# Reading an antibody interface, one substitution at a time

The target is a bacterial protein, putative GTP cyclohydrolase 1 type 2: MYKLVFFVPESHKELVKEAIFNAGAGQFDGYEFCSWETLGTGQFRPLSGSQPFIGESGKIEQVNEYRVETICTNDTIKAAVSALKLAHPYEEPAYQYWLVNQEDF

The starting binder is an antibody Fv with heavy and light variable domains: VH: QVQLVQSGAEVKKPGSSVKVSCKASGGIFENYDYNWVRQAPGQGLEWMGGIVAIISVANYAQKFQGRVTITADKSTSTAYMELSSLRSEDTAVYYCARPPKIRYGSGEYLDVWGQGTTVTVSS VL: QSVLTQPPSASGTPGQRVTISCSGSSSNFGRYYINWYQQLPGTAPKLLIYDNNKRASGVPDRFSGSKSGTSASLAISGLQSEDEADYYCAAFDLSLFAWVFGGGIKLTVL

The predicted pose of the binder on its target:
């Protein structure tokens, strides 16, 4: 089982969630559309030569965004990530997934 | 080379419907939202609604709620706008437009526009 | 009831600098990423400025945008006869979940 985490502006949060759920993310033990989210502040400093970029080179920039997490099976992770990229407003969305265990030894 | 190519001009009678097509080329059709903006003669630009192609969810301006239907067909890479119960006030040029994928922290903008479709409603 | 308000017209002479304005009536204006669109007669709108002050690809640097308080501006320096067009400010409003457009400004080059 995979944990899938991504970062999204408020404008597309619900749209991206719907896209990945339709692709099979968020299904667990008789529940569907399972996720958790929190509003936070993203931070970055653009380097000279990054293009196009927001803000000023060498200056720390801050963006309000949501961290959203859900679960995927091995069978659904590939389709969920594809749907995430298609629905996400950014050219290069920030996302990560990794294997998790939920069962006792 | 993203392009949006719209269907040709139409002349309609009051009370009828019109369906305008917007065929997208260049890139993956489902990557984008497709928006419809109209312009009556001598008037400004007016957003009618848009569709998020990947999930086929449409949103409409309140003024057009109940008269407009926006759809998308992945198999033909085409978005559609249908306006029903036409009145003379619906005489306008109808544009489709779409935003690009944007950089982190950027806002939305409409960088690609169709050529426009003239719809004339007359008795 | 316009969320974005523009004067109906403006004018300038070739070589001069002209400033075109856009005023917000919504409390959300501060969160807007302002776009500017140029519309030549009989053509589709063309994006000039996005994110308040960023020029779209292929747009000359004599076009510049700014935003302050409840107002946004498009400045055109070195005015040319081909700049005669209608100019629209616009933004996507998250609370309305809608695009909002100003009424447009007809710019005449004398």

The site combines a helical surface, including L15, E18, A19, L86 and A87, with a loop running from H88 to E91 and strand residues F44, V63 and E65. Target residues carry no prefix, while binder residues are marked H: for the heavy chain or L: for the light chain. Numbering runs sequentially along each chain and follows no antibody convention.

Of the antibody's binding loops, CDR-H1 and CDR-H2 face the helices, CDR-H3 meets the loop and strands, and CDR-L3 reaches S11. All complexes here are modeled, and the binding outcomes are predictions drawn from them, with nothing measured. Each step changes the parent sequence, meaning the best design so far, and is compared with it.

## 1. H:R103Y

Predicted affinity falls with H:R103Y, and the parent sequence stays as it is. The arginine in CDR-H3 forms a salt bridge with E91. The tyrosine variant cannot be placed reliably on the target, so its contacts are unknown, but a neutral ring cannot supply that charge pairing, which is the likely cost.

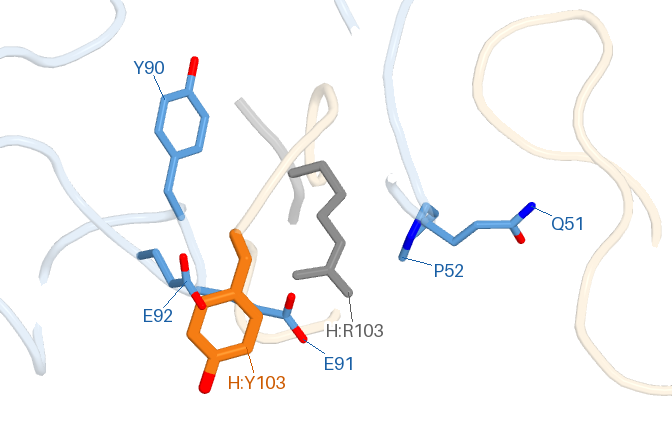
H:R103Y is laid onto the parent's pose, with the old side chain in gray, the new one in orange and target residues, including Y90, E91 and E92, in blue. Dashes in these pictures mark polar contacts in a single prediction; the description keeps to bonds found in a majority of the models.

## 2. H:I55R

H:I55R underperforms in silico. In CDR-H2, isoleucine rests against L15, E18 and A19, while the arginine variant yields no dependable model of the complex. Although E18 offers a negative charge nearby, this position probably needs a compact nonpolar group against the helix. Isoleucine stays.

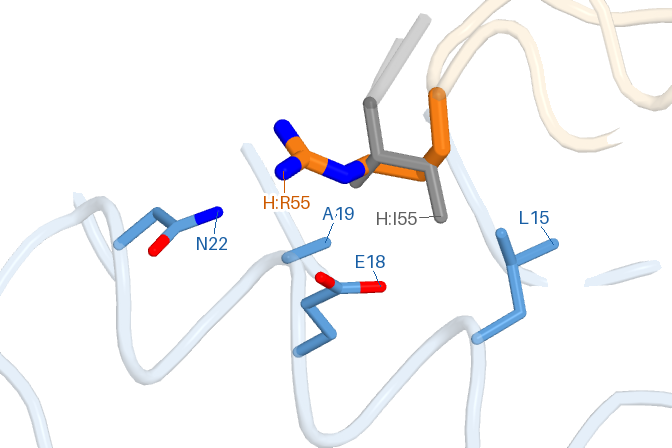
H:I55R is shown beside target residues L15, E18, A19 and N22.

## 3. H:G105R

With H:G105R, predicted affinity falls, so glycine is retained. This CDR-H3 residue only grazes V63 and Y90, and how the variant would sit is uncertain. Sparse contact need not mean spare room: arginine may crowd the interface, or the loop may rely on backbone angles that glycine adopts most easily.

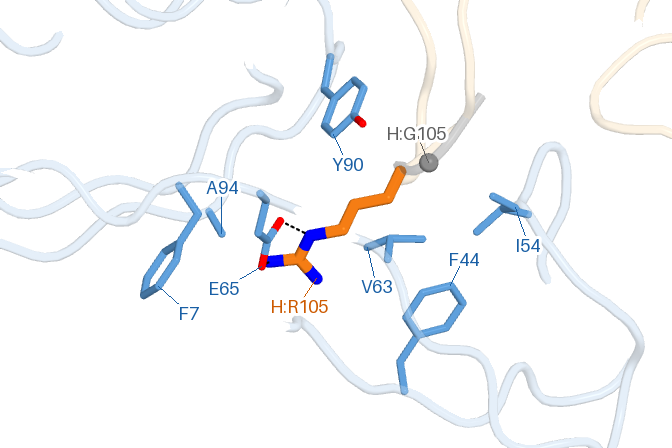
H:G105R appears among target residues including F44, V63, E65 and Y90.

## 4. H:I102N

The H:I102N variant underperforms the parent sequence in silico and is set aside. H:I102 makes main-chain hydrogen bonds to the backbone of P89 and E91 and nestles against P89 and Y90. No trustworthy arrangement emerges for asparagine. It could in principle make the same backbone bonds, so the loss more plausibly comes from putting a polar amide against the proline and tyrosine rings.

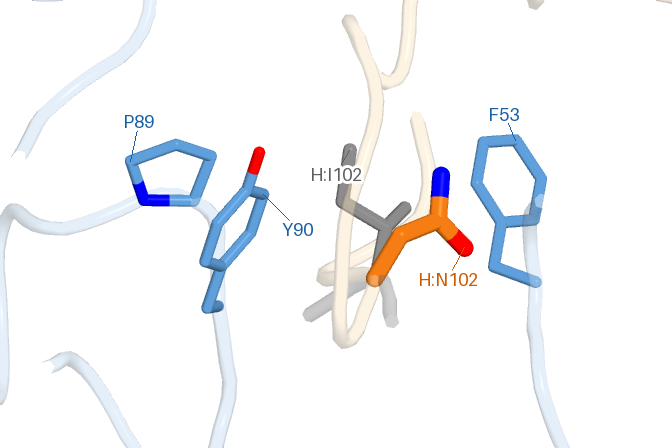
The view of H:I102N includes target residues F53, P89 and Y90.

## 5. H:Y104R

Predicted affinity rises with H:Y104R, which enters the parent sequence. Tyrosine at this CDR-H3 position contacts F44, V63, E65 and Y90 and forms a hydrogen bond with E65. Arginine gives up V63 but still lies against F44 and Y90, and it engages E65 through a salt bridge.

Arginine's flat, positively charged end suits a spot where aromatic rings adjoin an acid, which probably explains the gain. Elsewhere, H:N31 comes into contact with L86 and may contribute too.

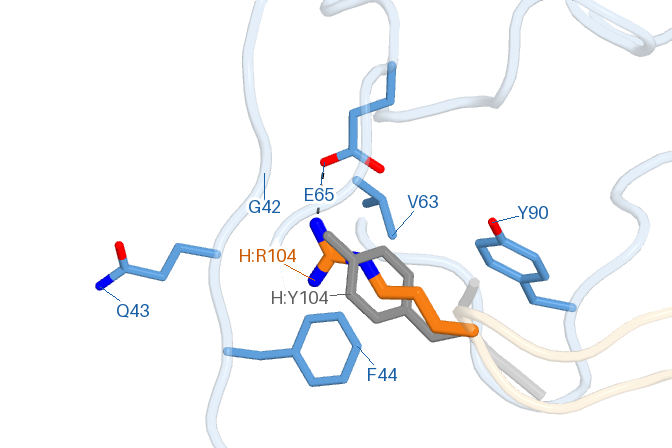
H:Y104R is drawn with target residues including F44, V63, E65 and Y90.

## 6. L:L94Y

L:L94Y leaves predicted affinity about level, and the parent sequence keeps leucine. Both side chains touch S11 from CDR-L3. The larger aromatic ring finds no additional partner, suggesting that bulk alone offers little here.

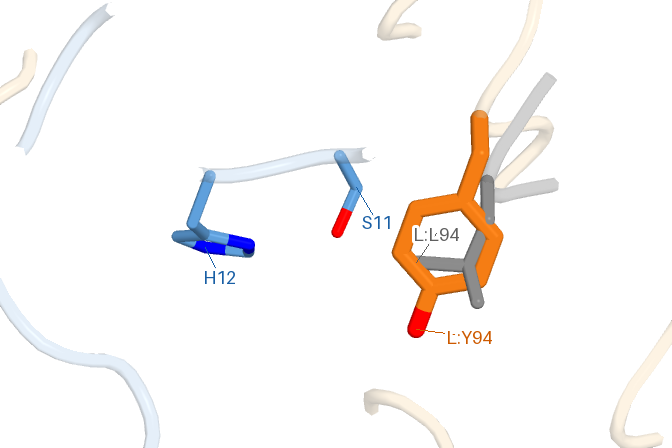
L:L94Y is shown next to target residues S11 and H12.

## 7. H:V57R

H:V57R outperforms the parent sequence in silico and is carried forward. Valine scarcely reaches E18, whereas the longer arginine forms a salt bridge with it. Compare step 2, which puts arginine near the same glutamate. The likely difference is that position 57 has little packing to sacrifice, so the charge pair is added while H:I55 still covers the helix.

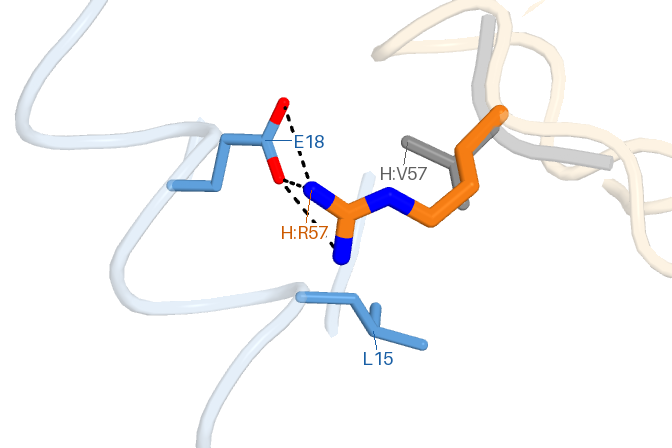
H:V57R appears with target residues L15 and E18.

## 8. H:R104L

Predicted affinity falls sharply with H:R104L, so arginine remains. It contacts F44 and Y90 while pairing with E65, and the leucine variant has no reliable placement. Both tyrosine and arginine offer E65 a polar partner, which leucine cannot do. Hydrophobic character alone therefore seems insufficient at this position.

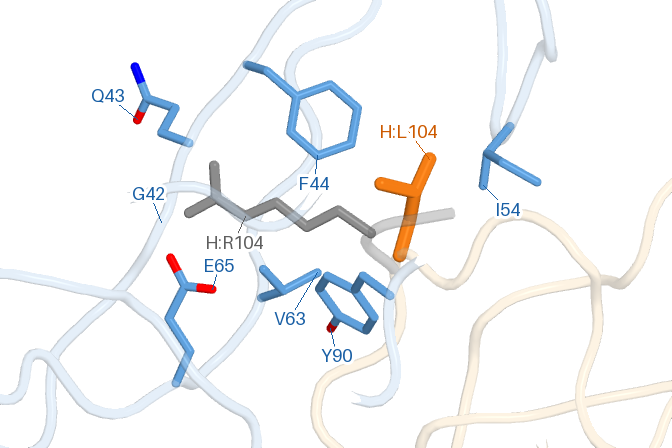
Target residues around H:R104L include F44, V63, E65 and Y90.

## 9. H:K101F

In silico, H:K101F underperforms by a wide margin and is dropped. This CDR-H3 lysine donates hydrogen bonds to the backbone of L86 and H88 and lies alongside Y90 and E91. Backbone carbonyls at the end of a helix are natural partners for an ammonium group. The variant's contacts are unresolved, but phenylalanine has neither the charge nor a side-chain donor, a probable reason for the loss.

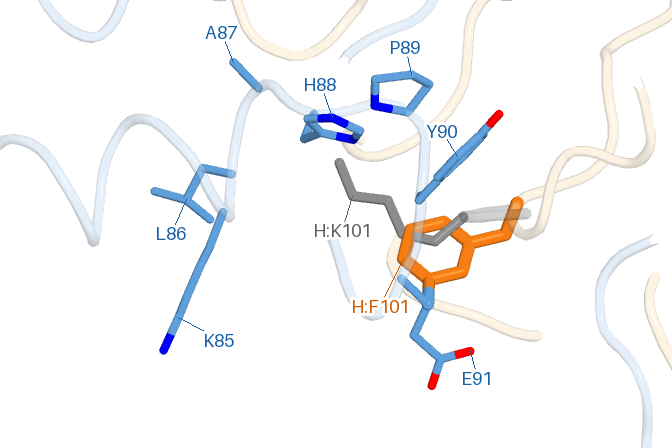
H:K101F is shown against the target segment from K85 to E91.

## 10. H:N31A

With H:N31A, predicted affinity rises, and alanine joins the parent sequence. Both residues touch L86 from CDR-H1, so the contact changes lie elsewhere: H:I28 now meets L86 and H:I54 reaches A19, while H:K101 loses its contact with Y90. A small nonpolar side chain may let the neighboring loops settle closer to the helices, though that is an inference.

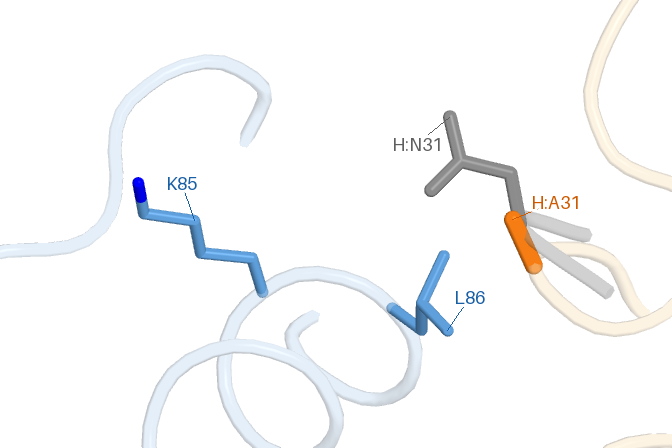
H:N31A is drawn beside target residues K85 and L86.

## 11. H:E30Q

H:E30Q performs on a par with the parent sequence in silico and is not adopted. Glutamate only brushes L86, while the neutral glutamine makes fuller contact. A closer touch in a model does not necessarily bring higher predicted affinity.

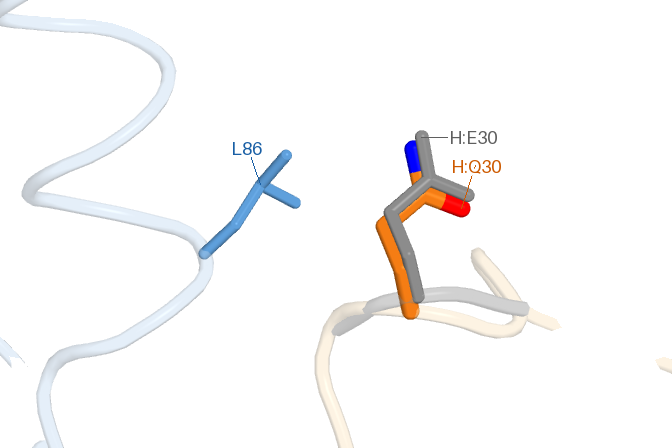
H:E30Q appears with target residue L86.

## 12. H:I54L

Predicted affinity falls with H:I54L, leaving isoleucine in place. From CDR-H2, isoleucine spans A19, A83, L86 and A87, but leucine keeps only L86 and A87. Farther away, L:F97 loses contact with L15, while H:I102 gains packing against P89 and the H:G105 backbone gains a hydrogen bond to Y90.

Those gains evidently do not compensate. Because leucine and isoleucine are isomers, the result points to shape: branching close to the backbone seems to fit better between these helices.

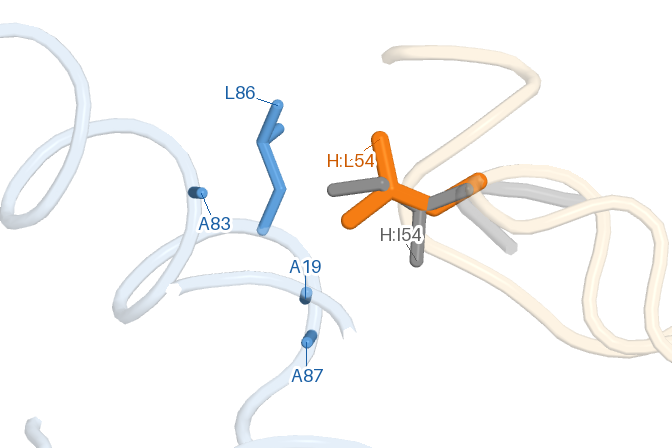
H:I54L is shown among target residues A19, A83, L86 and A87.

## 13. L:L94E

The L:L94E variant outperforms in silico and becomes the parent sequence. Glutamate contacts S11, just as leucine does and as tyrosine does in step 6. No new salt bridge or hydrogen bond appears, so the contacts do not explain the improvement.

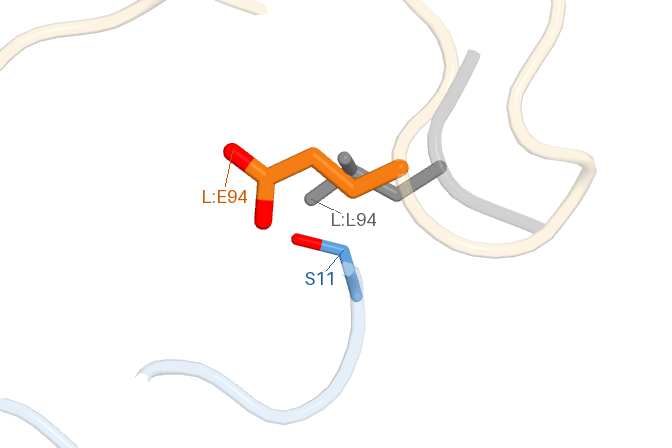
L:L94E is drawn next to target residue S11.

## 14. H:K101H

Predicted affinity falls steeply with H:K101H, and lysine is kept. Lysine bonds to the backbone of L86 and H88 and, in the current parent sequence, lies along P89, Y90 and E91. Histidine retains only the E91 contact. It can donate hydrogen bonds, but it is shorter, stiffer and usually neutral, which probably keeps it from serving the same carbonyls.

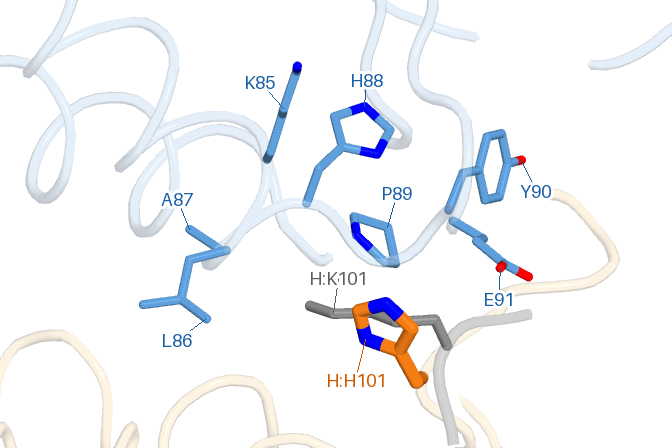
The view of H:K101H covers target residues K85 through E91.

## 15. H:K101T

H:K101T underperforms badly in silico and is discarded. Its complex cannot be modeled with confidence, but threonine is presumably too short to reach the L86 and H88 backbone as lysine does. Taken with phenylalanine and histidine, it suggests that this position depends on a positive donor at the end of a long, flexible side chain.

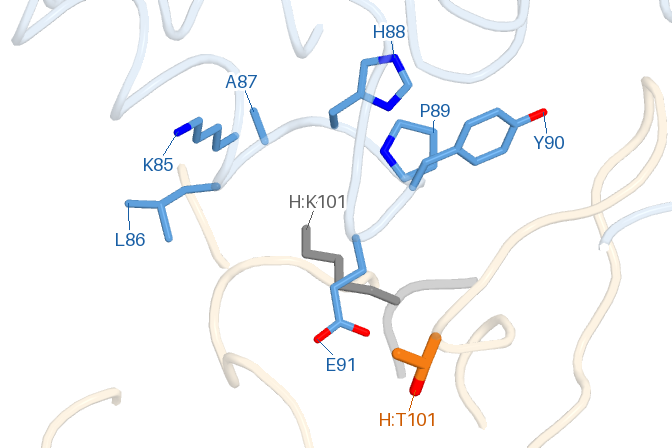
H:K101T appears with target residues including L86, H88, Y90 and E91.

## 16. H:I55L

Predicted affinity is essentially unchanged by H:I55L, so isoleucine stays. Leucine covers the same L15, E18 and A19 surface, although neighboring H:I54 loses touch with A19. The swap that is costly at position 54 is tolerated here, implying that nonpolar character matters more than exact branching at position 55.

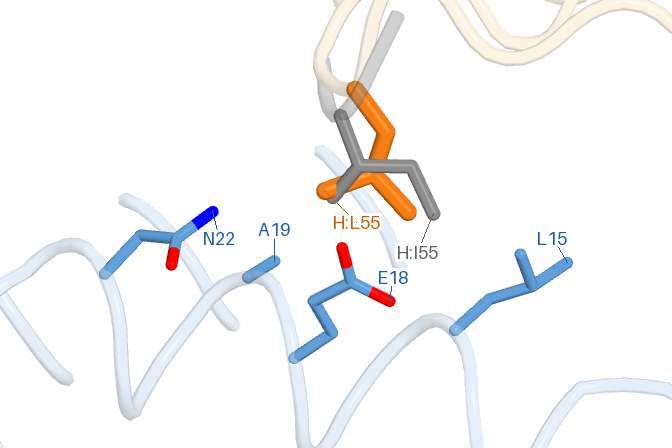
H:I55L is shown with target residues L15, E18, A19 and N22.

## 17. H:I102Y

H:I102Y roughly matches the parent sequence in silico and is not carried forward. Tyrosine preserves the backbone hydrogen bonds with P89 and E91 and the contact with Y90. It also leans on P89, which isoleucine no longer does in this background. Set beside asparagine in step 4, this suggests that the position accepts different shapes if they offer enough nonpolar surface.

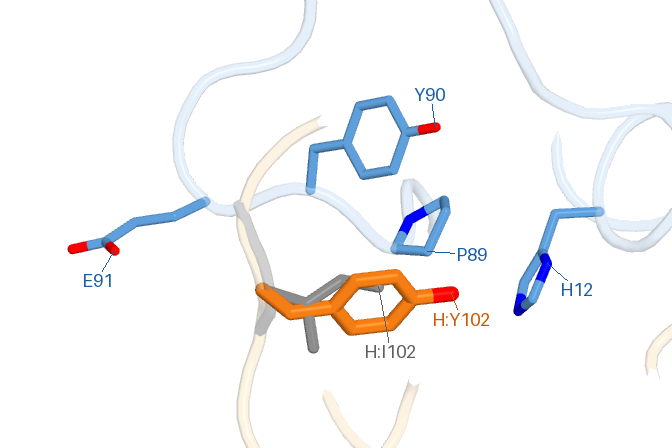
H:I102Y is drawn with target residues H12, P89, Y90 and E91.

## The resulting design

The best design carries H:N31A + H:V57R + H:Y104R + L:L94E. It far outperforms the starting binder in silico, and its interface is modeled with confidence.

Its sequence is: VH: QVQLVQSGAEVKKPGSSVKVSCKASGGIFEAYDYNWVRQAPGQGLEWMGGIVAIISRANYAQKFQGRVTITADKSTSTAYMELSSLRSEDTAVYYCARPPKIRRGSGEYLDVWGQGTTVTVSS VL: QSVLTQPPSASGTPGQRVTISCSGSSSNFGRYYINWYQQLPGTAPKLLIYDNNKRASGVPDRFSGSKSGTSASLAISGLQSEDEADYYCAAFDESLFAWVFGGGIKLTVL

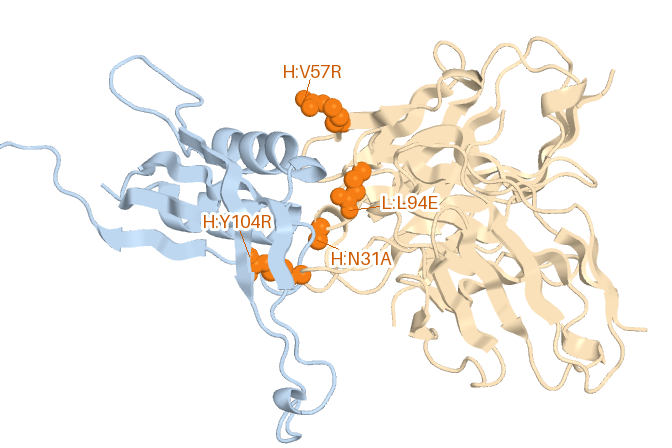
The whole final complex shows the target in pale blue and the binder in pale orange, with side chains that differ from the start as orange spheres.

## What this target wants from a binder

The predictions favor a CDR-H3 with long, positively charged side chains. The most sensitive positions tested are H:K101, which bonds to the L86 and H88 backbone, and H:R104, which pairs with E65 beside F44 and Y90. Between them, H:102 holds the target loop through its backbone and suits isoleucine or tyrosine. Arginine is preferred to tyrosine at H:103, although its initial salt bridge is not among the final contacts.

Against the helices, the models favor fitted nonpolar residues: alanine at H:31 by L86, isoleucine at H:54, and isoleucine or leucine at H:55. H:I28, H:V52 and L:F97 add packing but are untested. Arginine at H:57 supplies a partner for E18, and glutamate is preferred at L:94 for reasons that remain unclear.

The predictions argue against replacing H:K101, placing leucine at H:54 or H:104, putting a small polar residue at H:102, or introducing arginine at H:55 or H:105. Added positive charge is favored where it reaches an acidic partner while the neighboring hydrophobic packing largely survives.